Student: The target is a Nudix hydrolase domain-containing protein from the Cyanobacteriota/Melainabacteria group.

Target sequence: MNRPQLSTHLLPLVRPVPNHFTASAVVIEEGHILLVHHRRIGAWLPPGGHIDEGELPHEAAIREVMEETGVQVMVLTPELPVSIDSDAFFLQQPLCMHGVFAVEDGVELYHIDMAYLCAVDRGEAGNMPLLTVAEEVHDAAWIPIDGLGSLNLAKNVREVVDMALLKLRG

Starting minibinder: SENERLNIEIFELRRELREKIKEGKAKDPAAAKALIDASVAALLTNDPDIKRMYIAMLKEKLAQ

Here is the predicted structure of the unmutated complex.
Amino acid sequence: MNRPQLSTHLLPLVRPVPNHFTASAVVIEEGHILLVHHRRIGAWLPPGGHIDEGELPHEAAIREVMEETGVQVMVLTPELPVSIDSDAFFLQQPLCMHGVFAVEDGVELYHIDMAYLCAVDRGEAGNMPLLTVAEEVHDAAWIPIDGLGSLNLAKNVREVVDMALLKLRG
Amino acid sequence: SENERLNIEIFELRRELREKIKEGKAKDPAAAKALIDASVAALLTNDPDIKRMYIAMLKEKLAQ
Repeated sequence: MNRPQLSTHLLPLVRPVPNHFTASAVVIEEGHILLVHHRRIGAWLPPGGHIDEGELPHEAAIREVMEETGVQVMVLTPELPVSIDSDAFFLQQPLCMHGVFAVEDGVELYHIDMAYLCAVDRGEAGNMPLLTVAEEVHDAAWIPIDGLGSLNLAKNVREVVDMALLKLRG
Repeated sequence: SENERLNIEIFELRRELREKIKEGKAKDPAAAKALIDASVAALLTNDPDIKRMYIAMLKEKLAQ
């Protein structure tokens, strides 16, 4: 019996640790990906940040891209079912969820990110808009995907980009 | 390291040039944007002489 390779491997939880939930946007245009270099992280990653109170995860991804880079995006997701119940709804599916174990100021925690595949919402066809870079961000850039191996990428970023490219091809 | 310092300088010069374009103060905004886009090459190399070349180009564009 051949099943898809599925894994239940998780990091051992020898004690409870806090989870910090974030949302990010994977934005690919013309063979380039939108990345930011964060001052505190010292590495390149998709725009993103914490989900605000009362905010849906995909809304946080869209907001963070605008705040960090000035780019308006929309989430690319399979068509959602329509709920027949007036008080229920389906939400946009992230491309993936991924986590990184970290120690910050002596405190162990997980950073748990929902990464959304996005496209530029108001760009002219074939254009990569001029970026506006937030103060907490060193830089933002449209990075050629075939140049990613030359950058110091945050953990999991290469794998997330590979998943995005596979999704976009079909 | 020296490449890290050069990258930080490139980040700041790129930010300044973007701000100049957004404020309507760039003499040739299309050329300035093209340089911002082209200067990504400086971030993709470990050759400090190439990084310094782009730093000089960015400074020259800012001085216009």

Tutor: Every structure and binding effect we discuss is inferred by computation rather than measured.

Student: What does K22->L + L43->F do to the starting binder?

Tutor: Predicted affinity increases, and this mutant becomes the parent, the design on which further mutations are made. In helix 1, K22 only grazes the target's T132, whereas leucine rests against both T132 and L130. In helix 2, phenylalanine takes over leucine's contact with target W44, while binder L44 loses its packing against target S150. Better nonpolar coverage of L130 and an aromatic partner for W44 could both help, but their effects cannot be separated.

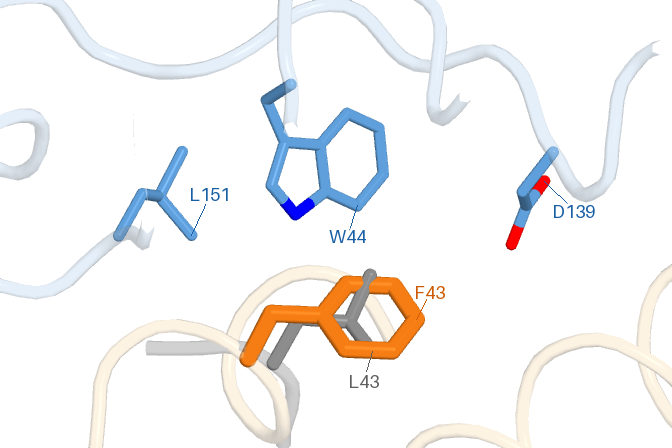
L43->F near target W44, D139 and L151, with the old side chain gray, the new one orange and target residues blue. The close-ups each come from a single predicted structure, whose polar contacts are dashed; the discussion ignores those that don't recur across predictions.

Student: How does E16->Q compare with that parent?

Tutor: It decreases predicted affinity, so E16 stays. Neither glutamate nor glutamine at this helix 1 position touches the target consistently. The mutation removes a negative charge, and binder L44 regains its packing against target S150, but the contacts do not explain the decrease.

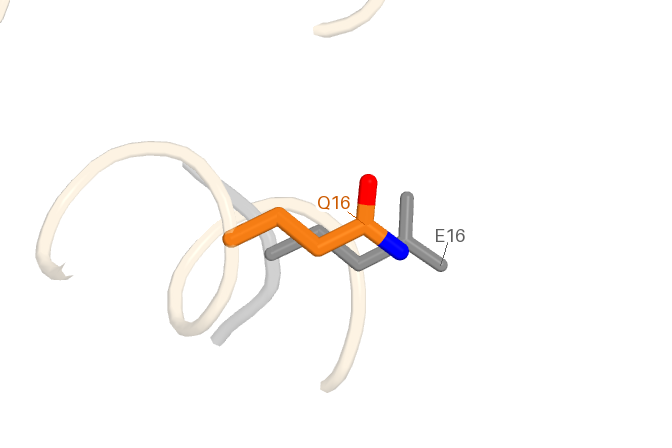
E16->Q, with no target residue near enough to be drawn.

Student: And I21->M, also in helix 1?

Tutor: Predicted affinity decreases, and the parent keeps I21. Both side chains lie against target L130, and binder L44 again picks up packing with target S150. Branched isoleucine may hold a better shape against L130 than flexible methionine, though the contacts alone do not show this.

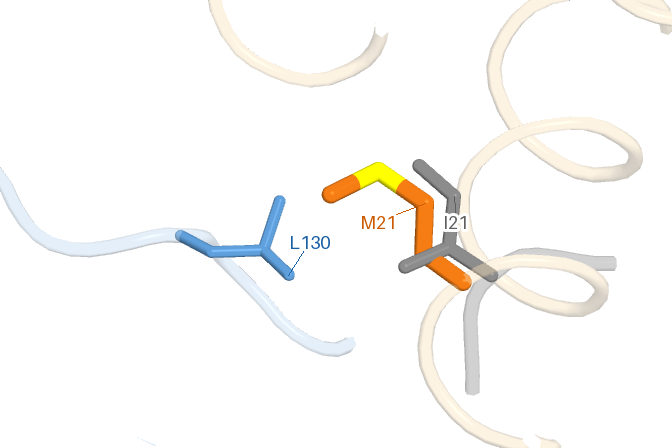
I21->M beside target L130.

Student: What happens with I8->E?

Tutor: Here predicted affinity increases, so E8 joins L22 and F43 in the parent. Isoleucine, early in helix 1, merely brushes target H138, while glutamate forms a hydrogen bond with it. A polar partner seems to suit this histidine. The gain comes even though binder R15 loses its packing against target V133 and its hydrogen bonds to the backbone of V133 and A134.

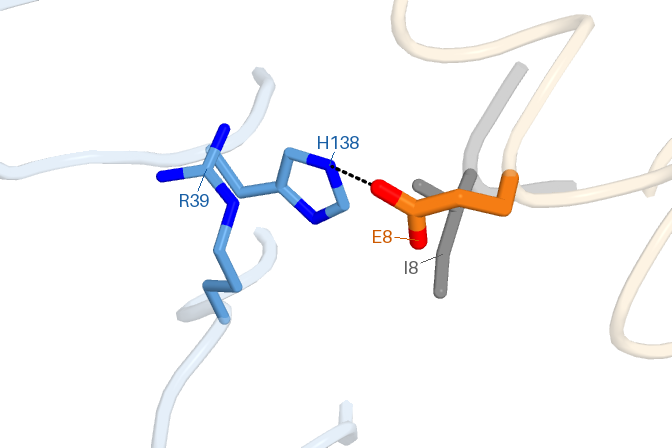
I8->E with target R39 and H138.

Student: What about R18->Y + L22->R?

Tutor: The pair decreases predicted affinity and is dropped. Binder R18 forms a salt bridge with target D139, hydrogen bonds to the L131 backbone and leans on L130 and V133. Tyrosine covers L130, L131 and V133 and bonds to the A140 backbone, but has no charge for the salt bridge. Arginine at 22 keeps target T132 and gives up L130. Either loss could matter, despite added contacts from binder R15 to target A134 and binder V40 to target I143.

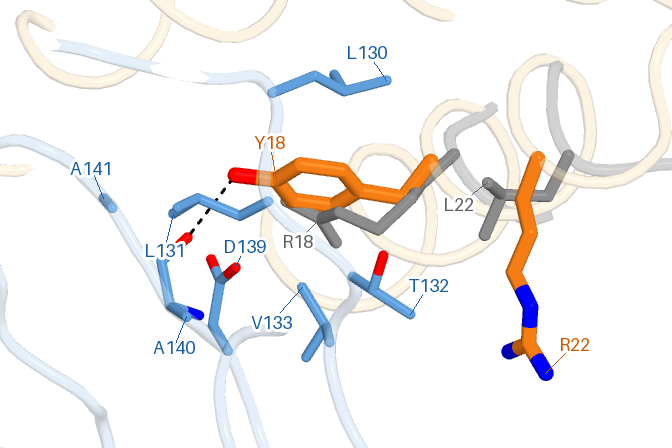
R18->Y + L22->R alongside target L130 to V133 and D139 to A141.

Student: How does R14->K + K33->R fare?

Tutor: Predicted affinity decreases sharply, and the parent stands. There, R14 makes a salt bridge with target D139 and a hydrogen bond to the A140 backbone. K33, in helix 2, bonds to the target's M128 backbone and lies along P129 and L130. The mutant cannot be placed reliably on the target, so its contacts are unknown. Both mutations preserve charge, which suggests that reach and hydrogen-bond geometry matter at one or both sites.

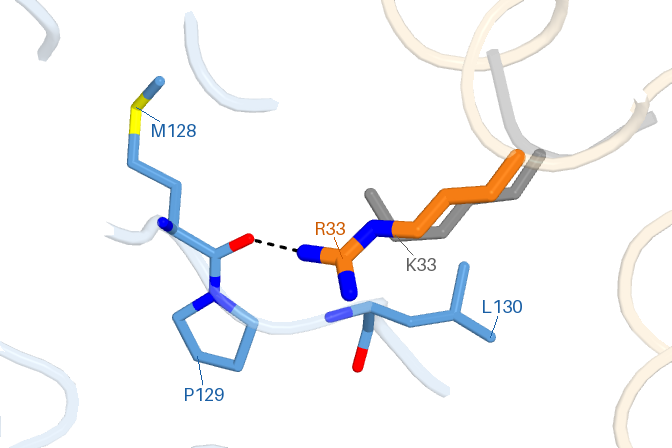
K33->R near target M128, P129 and L130.

Student: What does E8->Y do?

Tutor: It brings a decrease in predicted affinity, so E8 remains. Tyrosine settles against target H37 and H138, but glutamate's hydrogen bond to H138 disappears. Binder R14 and R15 also gain contacts, so the polar interaction, or the negative charge, appears to be worth more than the extra packing.

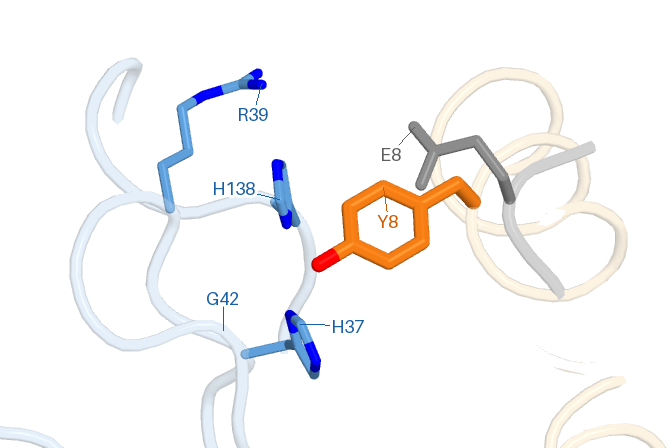
E8->Y among target H37, R39, G42 and H138.

Student: And L44->M, in helix 2?

Tutor: Predicted affinity is essentially unchanged, and L44 is retained. Leucine touches target P144, G147, S150 and L151, with a backbone hydrogen bond to S150. Methionine keeps only P144 and G147. Meanwhile, binder V40 meets target I143, and binder R18 trades its contact with target L130 for a bond to the A140 backbone. These shifts may offset one another.

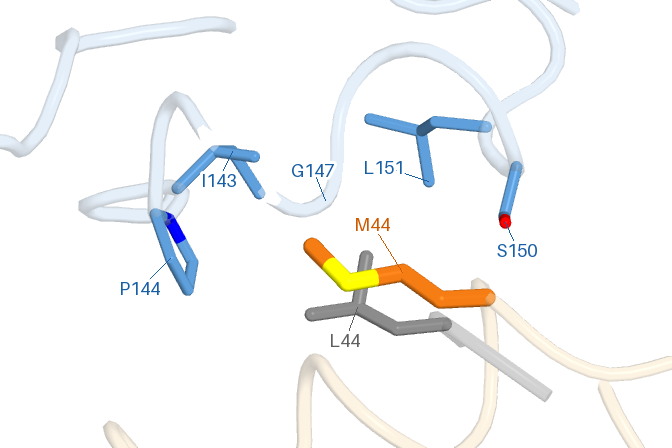
L44->M with target I143, P144, G147, S150 and L151.

Student: What comes of R18->F + L44->S?

Tutor: A large decrease in predicted affinity, so neither is kept. No dependable bound arrangement emerges, leaving only the old contacts to reason from. Phenylalanine cannot reproduce R18's salt bridge to target D139 or its hydrogen bond to L131. Serine offers little of the nonpolar surface that L44 sets against target P144 and L151. Either mutation, or both, could be responsible.

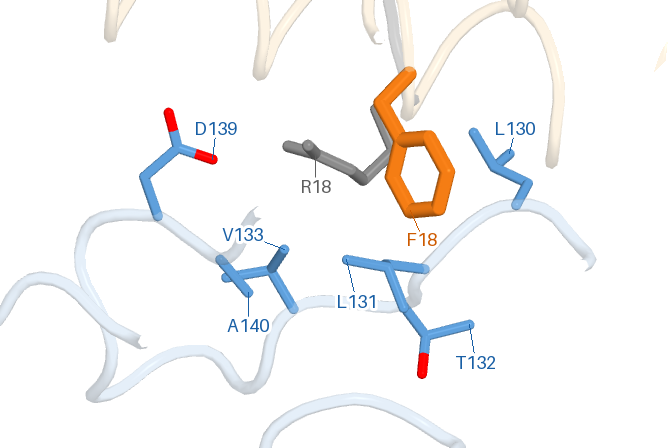
R18->F laid onto the parent's pose, near target L130 to V133, D139 and A140.

Student: How about V40->I?

Tutor: Predicted affinity decreases, leaving valine in place. V40, in helix 2, sits just within reach of the target stretch from A141 to P144. Isoleucine makes firmer contact with A141 and I143, but the hydrogen bond between binder E8 and target H138 is lost. The extra bulk may nudge the binder enough to disturb another part of the interface.

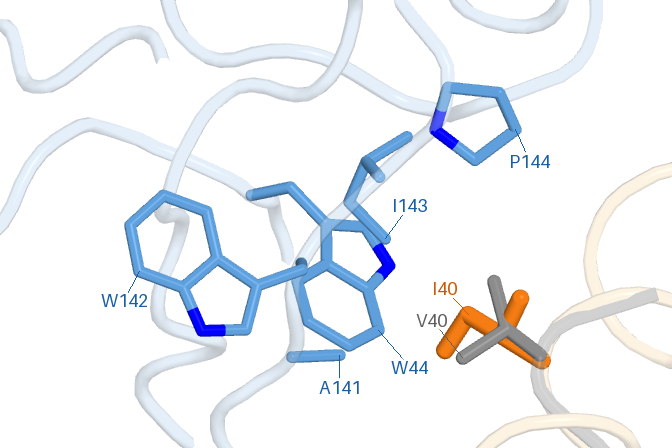
V40->I beside target W44 and A141 to P144.

Student: What is the effect of F11->S?

Tutor: Predicted affinity decreases steeply, and F11 stays. From helix 1, its ring nestles against target H37, W44, H138 and D139. Serine still touches H138 and D139, even hydrogen bonding to the latter, but loses H37 and W44. Binder E8 also lets go of H138. New bonds from binder R15 and R18 to the target backbone apparently cannot replace a large ring among these aromatic side chains.

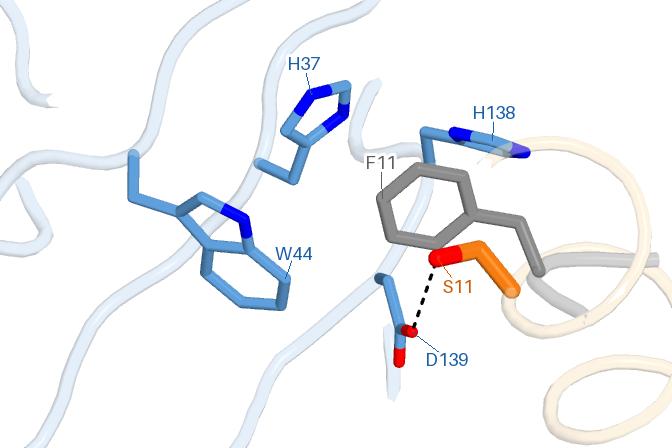
F11->S with target H37, W44, H138 and D139.

Student: And L22->M?

Tutor: This leaves predicted affinity about level, and the parent keeps leucine. Methionine holds on to target T132 but no longer meets L130. That particular contact with L130 therefore seems dispensable, at least when methionine fills the position.

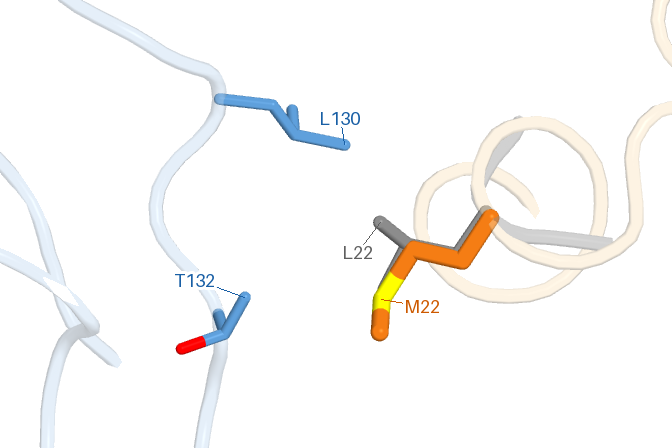
L22->M next to target L130 and T132.

Student: What happens with E12->N + V40->F?

Tutor: Together they greatly decrease predicted affinity, and both are discarded. E12, in helix 1, forms a salt bridge with target R39, which neutral asparagine hardly reaches. Phenylalanine at 40 presses against target W44, A141, I143 and L151. However, binder R14 loses its bond to the target's A140 backbone, and binder L44 comes away from target P144 and G147. The lost charge pair and a ring that displaces its neighbours are both plausible causes.

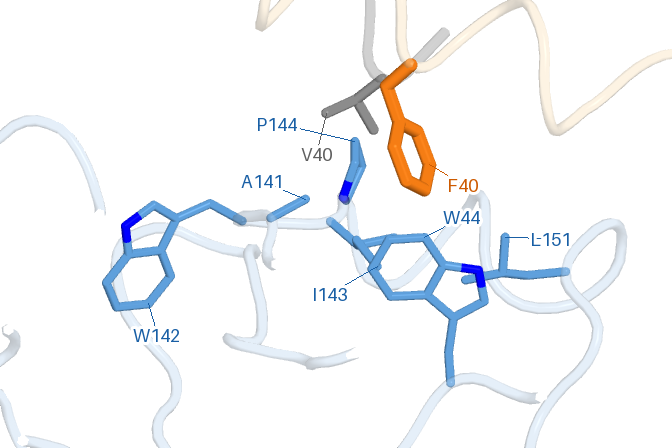
V40->F among target W44, A141 to P144 and L151.

Student: How does E8->L + F11->M compare?

Tutor: Predicted affinity decreases, so the parent is unchanged. Leucine touches target H138 but cannot hydrogen bond to it as glutamate does. Methionine reaches the same target residues as F11, namely H37, W44, H138 and D139, though without a flat aromatic face. The cost could lie in the missing bond, the missing ring or both.

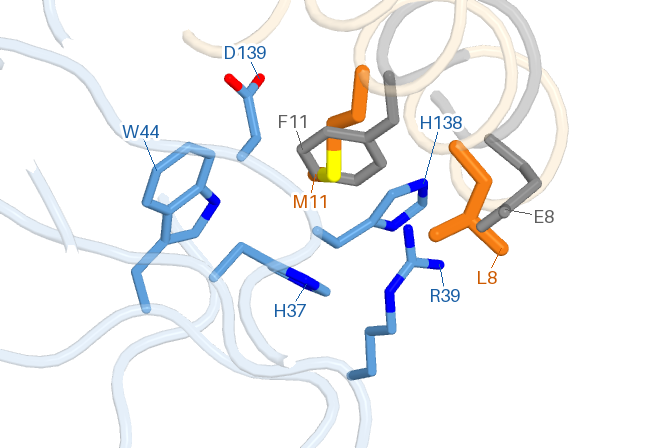
E8->L + F11->M near target H37, R39, W44, H138 and D139.

Student: What does K33->R do on its own?

Tutor: It decreases predicted affinity, and K33 stays. Arginine keeps the bond to the target's M128 backbone and the contact with L130, while a backbone hydrogen bond replaces the packing against P129. Lysine may simply fit this loop better. The decrease is smaller than with R14->K + K33->R, suggesting that R14->K contributes to that larger loss.

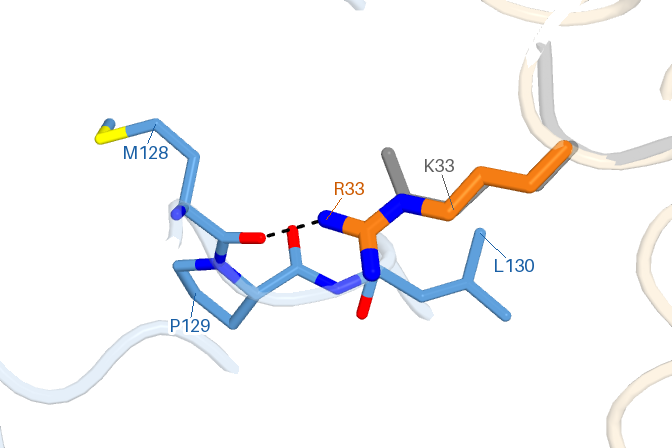
K33->R alongside target M128, P129 and L130.

Student: And S39->A, in helix 2?

Tutor: Predicted affinity decreases, so serine is retained. Neither residue makes lasting contact with the target, and the interface offers no explanation.

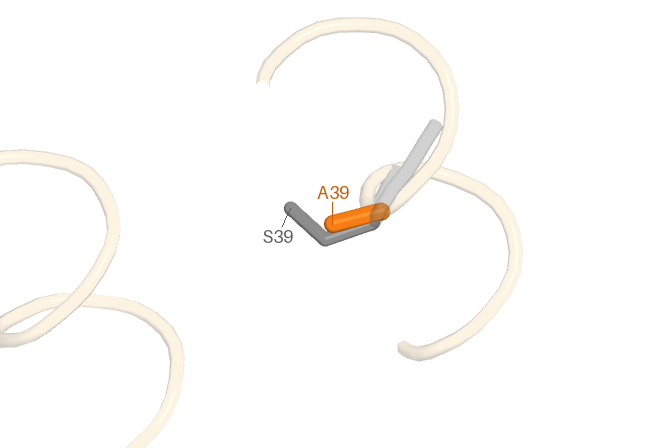
S39->A, with no target residue close enough to show.

Student: What about E8->L + L22->I?

Tutor: This mutant shows a decrease in predicted affinity and is set aside. Leucine at 8 only skims target H138, without the hydrogen bond. Isoleucine at 22 keeps target L130 but loses T132. Binder R18 also leaves L130, although it and R15 gain bonds to the target backbone. The result fits a preference for glutamate at 8, but position 22 may share the blame.

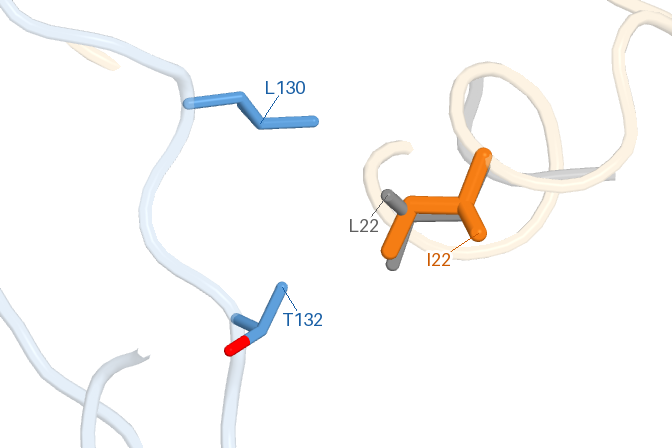
L22->I beside target L130 and T132.

Student: What does V40->H do?

Tutor: Predicted affinity decreases by a wide margin, and V40 remains. Histidine lies against target I143 and P144, where valine makes only light contact. A larger, polar ring may be hard to accommodate beside those nonpolar residues. Since isoleucine also fares worse than valine, size is probably part of the problem.

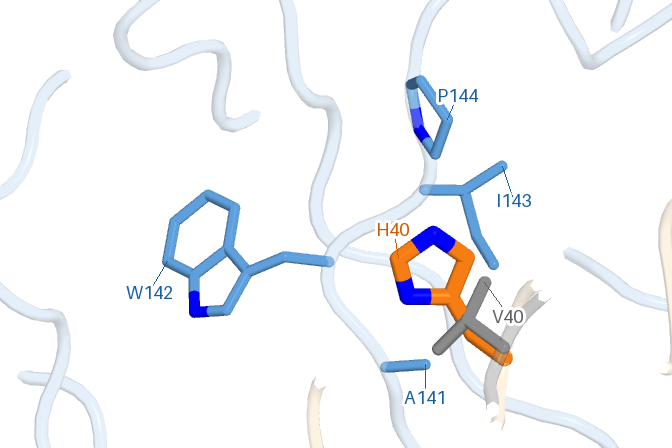
V40->H with target A141, W142, I143 and P144.

Student: Which design is best overall?

Tutor: The parent carrying I8->E + K22->L + L43->F. Its predicted affinity is far higher than that of the starting binder, and its interface is modelled with confidence.

Final sequence: SENERLNEEIFELRRELREKILEGKAKDPAAAKALIDASVAAFLTNDPDIKRMYIAMLKEKLAQ

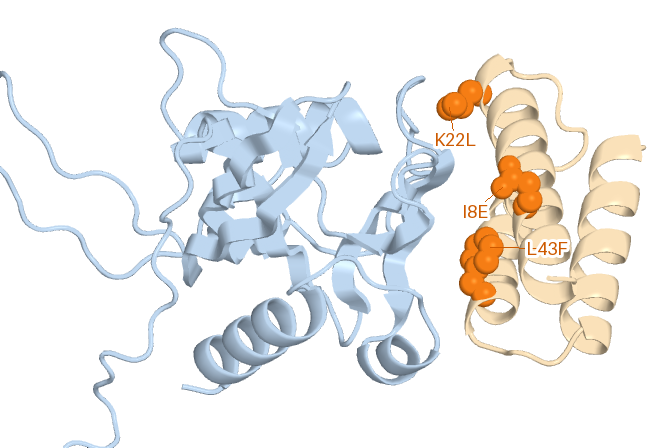
The whole final complex, with the target pale blue, the binder pale orange and side chains that differ from the start as orange spheres.

Student: So what does this target want from a binder?

Tutor: On helix 1, the predictions favor a large aromatic residue, F11, against target H37, W44 and H138, with well-placed polar partners around it. These are E8 for target H138, E12 for target R39, and R14 and R18 for target D139 and the nearby backbone. The evidence for E12, R14 and R18 comes from paired mutations, so their individual importance is less certain. Beside target L130 and T132, the predictions favor isoleucine at 21 and leucine or methionine at 22.

On helix 2, they favor lysine at 33 along the target's M128 to L130 loop and a small valine at 40. Leucine or methionine suits position 44, beside target P144 and G147. F43 rests against target W44, though its benefit appears only together with L22.

The predictions argue against shrinking F11, giving up the charged partners, enlarging V40, or treating lysine and arginine as interchangeable. Added contacts at one site often accompany losses at another, and even binder E16 and S39, with no steady target contact, cannot be assumed free to change.